# A nanobody against an ArnR1-like winged-helix domain

The surface covered by this nanobody is formed by several helices and both ends of the target chain, with nonpolar side chains lying among charged and polar ones. The target is an ArnR1-like winged helix-turn-helix domain-containing protein from a Candidatus Bathyarchaeota archaeon.

Target sequence: MERRDHLIIIAEILRIAKKGVKKTHLVYKANLNHALLEKYLEKLEKQGLISRNTESERKIQTTERGRQFVEKFLNLQAVIPF

Starting nanobody: QVQLQESGGGLVQAGGSLRLSCAASERSSGISIMGWFRQGPGKEREFAAAITRSDGDTYYADSVKGRFTISRDNDKNTVYLQMNSLKPDDTAVYYCAAIEFRWFDDGDPPTLNAYWGQGTQVTVSS

Every structure and outcome here is a computed prediction, not a laboratory result. Residues are numbered sequentially along each chain, without an antibody numbering scheme. All substitutions are in the binder, and each variant is made from and compared with the template, the best design so far.

At the outset, the binder's CDR3 loop lies across the target's helices. Residues of the framework, CDR1 and CDR2 meet the target's C-terminal residues V79 to F82, and CDR2 also reaches target D5.

## The middle of CDR3

D108G, within the binding region, is predicted to disfavor binding. The original aspartate makes a backbone hydrogen bond to target Q47, whereas glycine only grazes that residue, and binder P109 loses its packing against target R65. A more flexible backbone may hold this stretch less well. New contacts from binder S32 and S54 near the target's N terminus do not appear to compensate.

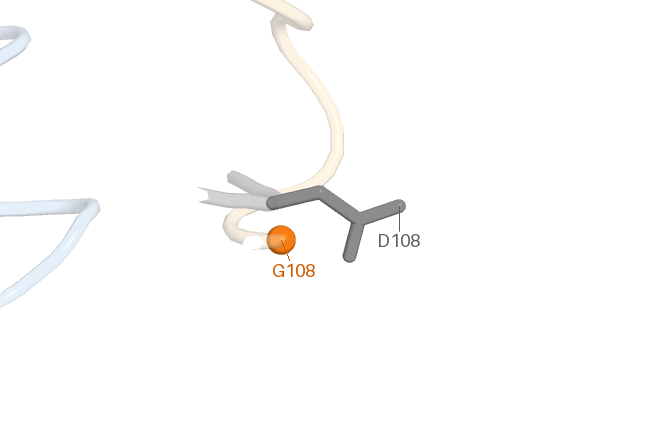
D108G in close-up, with the old side chain gray and the new residue orange; target residues, blue in these views, are too distant to be drawn here. The close-ups each come from a single predicted structure, whose polar contacts are dashed; the text goes by what most predictions agree on, which may be fewer bonds.

The double substitution P109N/L112S sharply lowers predicted affinity. In the template, P109 rests on target R65, while L112 sits among target L7, F69, K72, F73 and L76 and hydrogen-bonds to K72 through its backbone. The variant has no reliable modelled pose. Putting a small polar serine in so hydrophobic a site is a plausible cause, but its effect cannot be separated from the loss of the proline.

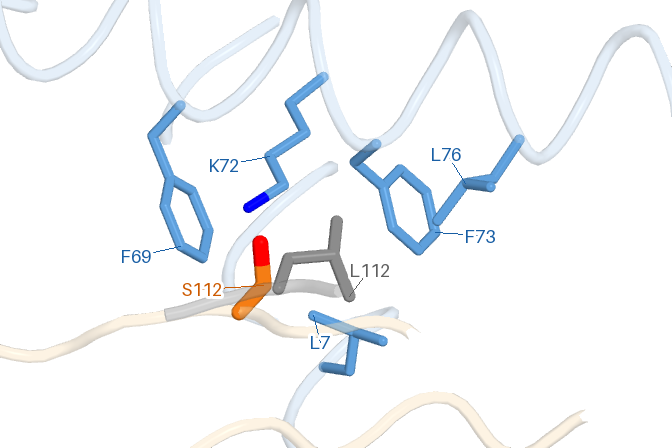
L112S with target L7, F69, K72, F73 and L76.

With P110K, predicted affinity falls far below that of the template. The proline lies against target L49 and F69, and with lysine the binder again cannot be placed with confidence. Proline probably both stiffens the loop and supplies a compact nonpolar surface, two jobs for which a long, charged side chain is poorly suited.

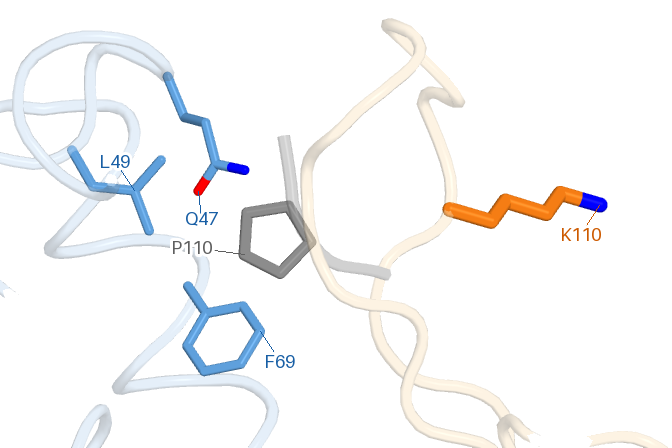
P110K, laid onto the earlier design's pose, with target Q47, L49 and F69.

## CDR3 near target L76 and K43

A114L, late in CDR3, is predicted to favor binding. Alanine scarcely reaches target L76, whereas leucine packs against it, close to V79 and I80. The added nonpolar burial likely outweighs the loss of a hydrogen bond between binder S54 and target D5. This variant becomes the template.

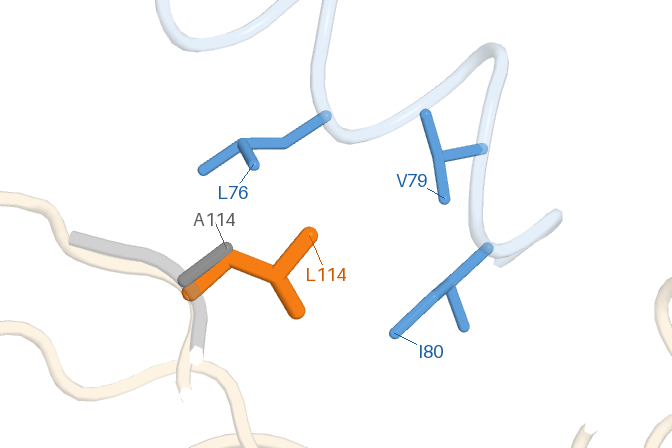
A114L with target L76, V79 and I80.

At the same position, L114Q lowers the expected affinity. Glutamine still contacts target L76, but it brings a polar amide into hydrocarbon surroundings, where it probably finds no good hydrogen-bonding partner. Binder I99 also loses contact with target F82.

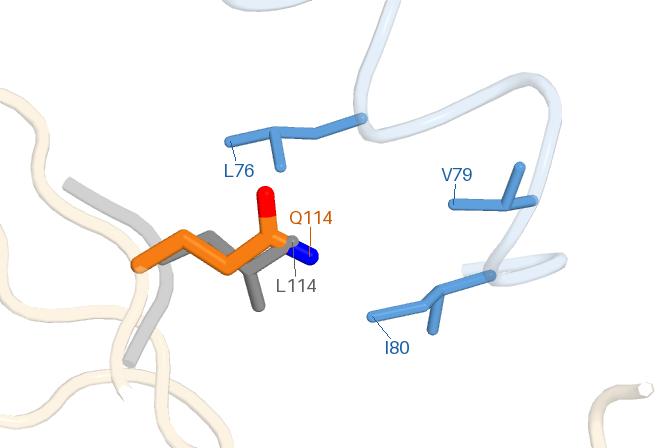
L114Q with target L76, V79 and I80.

With F104L, predicted affinity stays about level with the template. Both residues bond to target Q47 through the backbone, so the aromatic ring seems to offer no advantage over leucine. Binder S54 regains its hydrogen bond to target D5, but the template keeps F104.

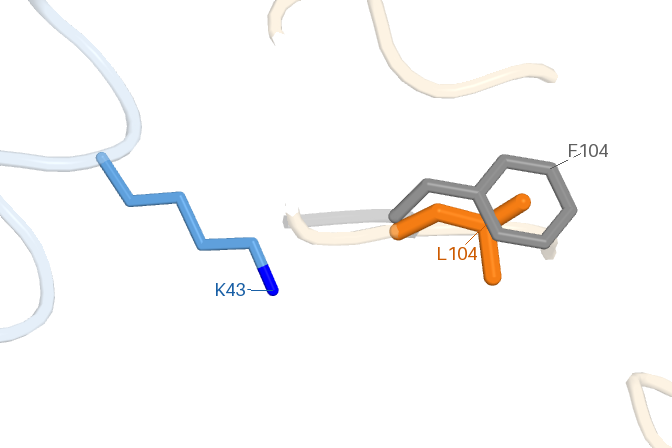
F104L with target K43.

L114V is computed to disfavor binding. Valine, like leucine, packs on target L76, so the contacts alone do not explain the difference. Being shorter and branched nearer the backbone, it may fill the space less completely.

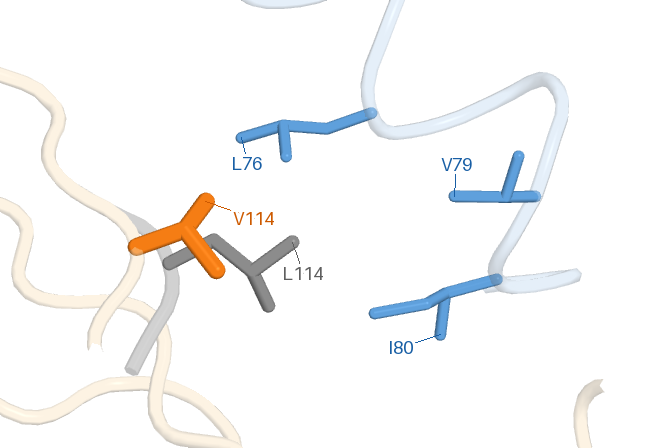
L114V with target L76, V79 and I80.

D105E leaves predicted affinity essentially unchanged. In this template the aspartate only brushes target K43 and K46, while the longer glutamate forms a salt bridge with K43. Binder S32 also gains a hydrogen bond to target D5. An ion pair at the edge of an interface often gains little because water competes for both charges, which may be the case here. D105 stays.

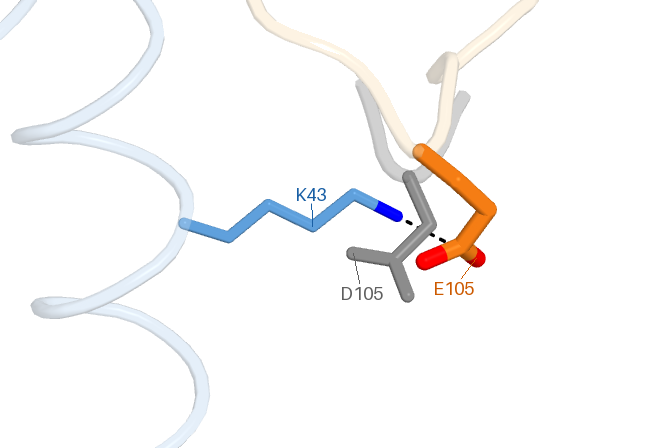
D105E with target K43.

In the I99L variant, the template's modelled affinity is retained. Isoleucine at the start of CDR3 contacts target L76, I80 and F82, and leucine keeps L76 and F82. The site appears to accept either shape at this size, and I99 remains in the template.

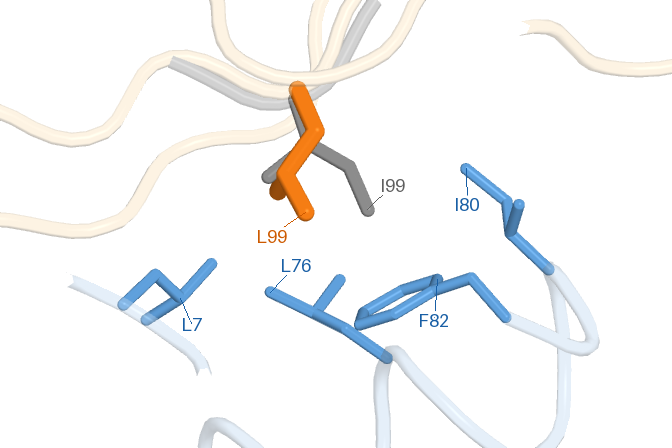
I99L with target L7, L76, I80 and F82.

## The rim near target Q47 and D5

F104G is predicted to favor binding. The backbone hydrogen bond to target Q47 survives removal of the side chain, and contacts shift elsewhere. Binder F101 and W103 leave target H6, and W103 also leaves Y40. Meanwhile binder S32 engages target D5 and L7, and binder S54 bonds to the backbone of D5.

Glycine may permit a loop conformation that neither phenylalanine nor leucine adopts easily, letting the nanobody settle differently. The template now carries F104G and A114L.

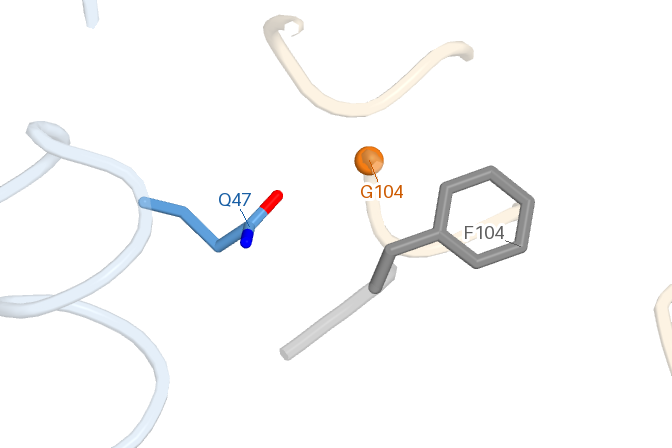
F104G with target Q47, the old binder laid onto the new pose.

In CDR2, D55W has little effect on expected affinity. Aspartate and tryptophan both lie against target R3, and binder S54 loses its bond to the backbone of target D5. Tolerance of such different side chains suggests an exposed, undemanding position. The substitution is not carried forward.

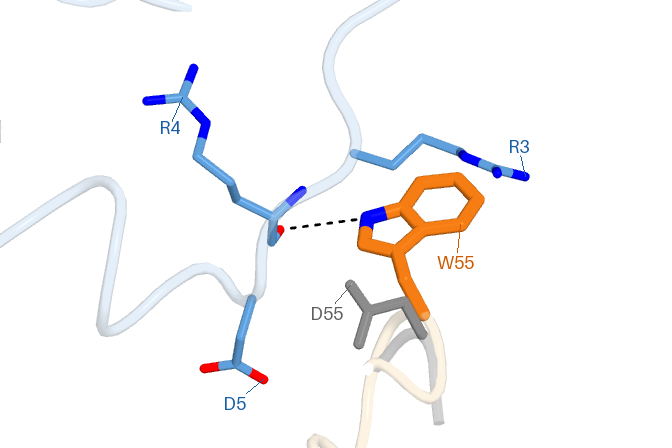
D55W with target R3, R4 and D5.

When D108G is made on the current template, predicted affinity is retained. Here the aspartate is already only in marginal contact with target Q47, and glycine merely skims Q47 and R65. The earlier penalty may have depended on a hydrogen bond that this template no longer has, an example of how one substitution can act differently in different backgrounds. D108 stays.

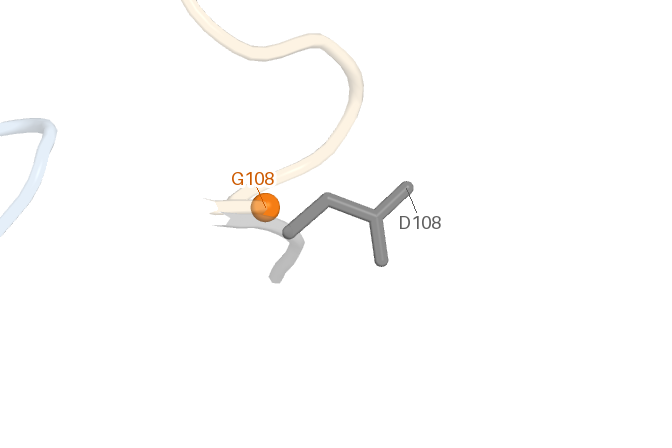
D108G, with no target residue near enough to be drawn.

S32H/T52I, in CDR1 and CDR2, is computed to favor binding. Histidine preserves the serine's hydrogen bond to target D5 and its contact with L7, and adds packing against D5. Isoleucine also packs on D5, where threonine had no steady contact. Binder D55 loses contact with target R3, and binder S54 loses its bond to the D5 backbone.

The larger side chains probably cover this edge more fully, although neither can be credited alone. Both join the template.

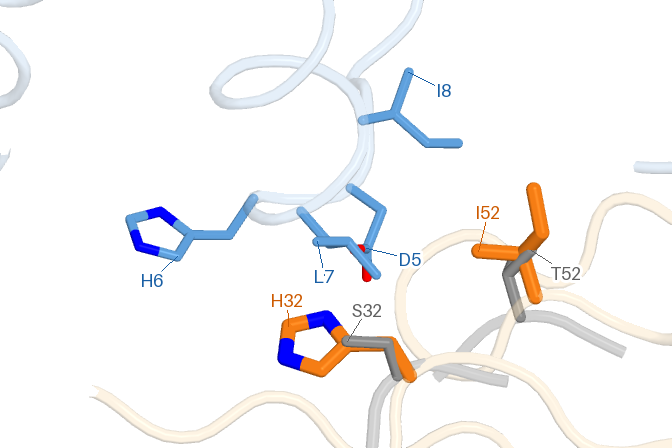
S32H/T52I with target D5, H6, L7 and I8.

## Along the length of CDR3

G104W/D108F greatly lowers predicted affinity. Tryptophan keeps the backbone bond to target Q47, and phenylalanine at 108 hardly meets the target. Binder D105 gains bonds to target K43 and K46, but binder W103 no longer packs on target Q47, nor binder P109 on target R65. The two rings may distort the loop while burying little surface, though their separate effects are unknown.

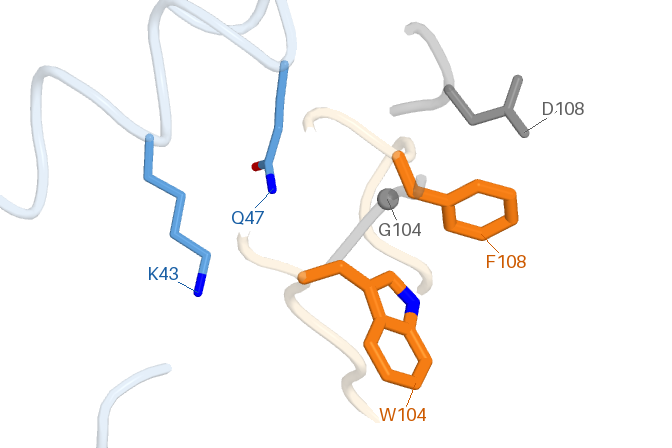
G104W/D108F with target K43 and Q47, the old binder laid onto the new pose.

With G107I, predicted affinity remains close to that of the template. Glycine makes a backbone hydrogen bond to target R65, while isoleucine has no lasting target contact. That bond seems dispensable, and not every glycine in this loop is sensitive to replacement. The template keeps G107.

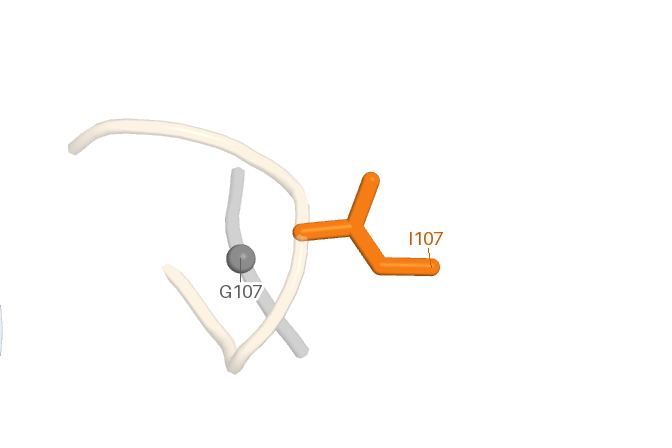
G107I, with no target residue near enough to be drawn.

The reversion L114A is predicted to disfavor binding strongly. Leucine in this template contacts target L76, V79 and I80, whereas alanine only grazes L76. Together with the glutamine and valine variants, this suggests that the site needs both nonpolar character and sufficient reach.

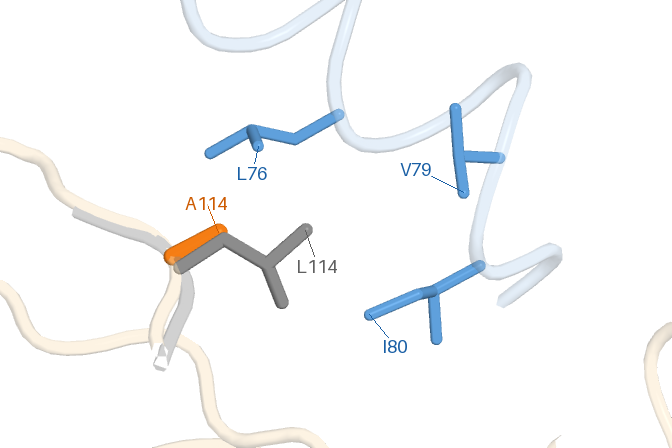
L114A with target L76, V79 and I80.

The reversion G104F sharply reduces modelled affinity. The backbone bond to target Q47 persists, binder W103 gains contact with target Y40 and a hydrogen bond to Q47, and binder D105 forms a salt bridge with target K43. These added contacts do not explain the decline. The result does fit a conformational role for glycine, and it shows that a large ring at 104 can be costly without any change at 108.

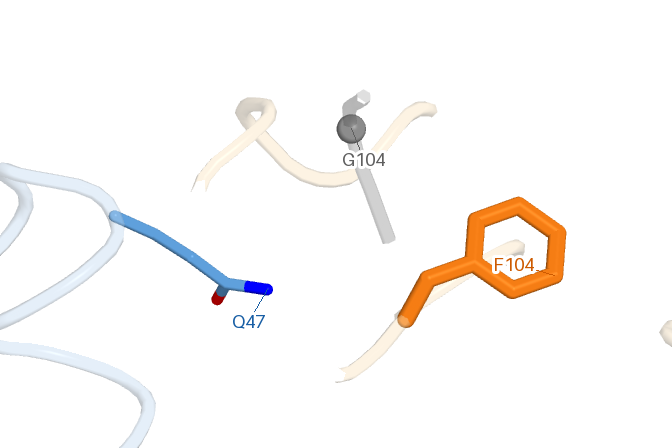
G104F with target Q47, the old binder laid onto the new pose.

With I99V/W103F, predicted affinity is diminished relative to the template. Valine keeps target L76 but loses I80 and F82. Phenylalanine touches the same target residues as tryptophan, namely I10, K43, L44 and Q47, and binder N113 loses its hydrogen bond to target K72. Both side chains shrink, so looser packing at either site could be responsible.

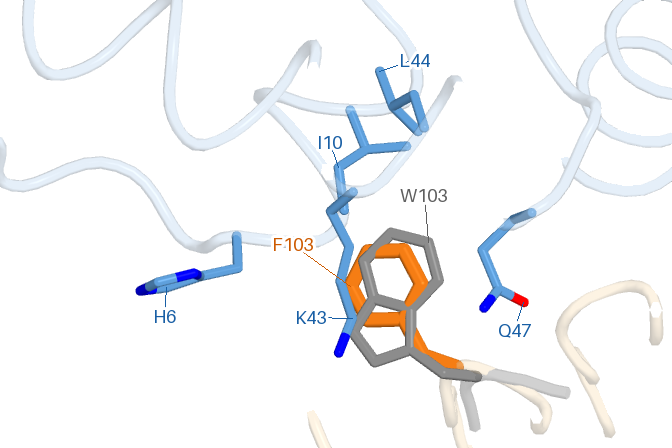
W103F with target H6, I10, K43, L44 and Q47.

## The complete interface

The best design carries S32H/T52I/F104G/A114L. It is predicted to bind far better than the starting nanobody, and its interface is modelled with confidence.

Final nanobody: QVQLQESGGGLVQAGGSLRLSCAASERSSGIHIMGWFRQGPGKEREFAAAIIRSDGDTYYADSVKGRFTISRDNDKNTVYLQMNSLKPDDTAVYYCAAIEFRWGDDGDPPTLNLYWGQGTQVTVSS

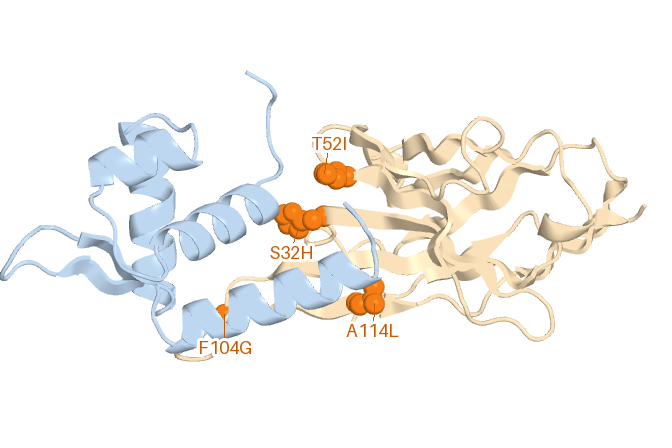
The whole final complex, with the target pale blue, the binder pale orange and the side chains that differ from the start shown as orange spheres.

The predictions favor a continuous nonpolar face on CDR3. Binder F101 and W103 cover the target patch around L7, I10 and L44, P110 lies on target L49 and F69, and L112 sits among target L7, F69, F73 and L76. Toward the target's C terminus, they favor leucine at binder position 114, against target L76, V79 and I80, and isoleucine or leucine at 99. Binder I33, F37, F47 and Y59 also cover this tail, though their importance is untested.

At the rim, the predictions favor glycine at binder position 104, whose backbone bonds to target Q47, and the binder pair H32 and I52 around target D5. Binder positions 55, 105 and 107 tolerate the substitutions tried, while the effect of glycine at 108 depends on the template.

The changes to avoid, by these predictions, are lysine at 110, a smaller or polar residue at 114 and a large ring at 104, along with the pairs P109N/L112S and I99V/W103F. Overall, well-fitted hydrophobic side chains and a suitable loop shape appear to matter more on this surface than additional polar bonds at its edge.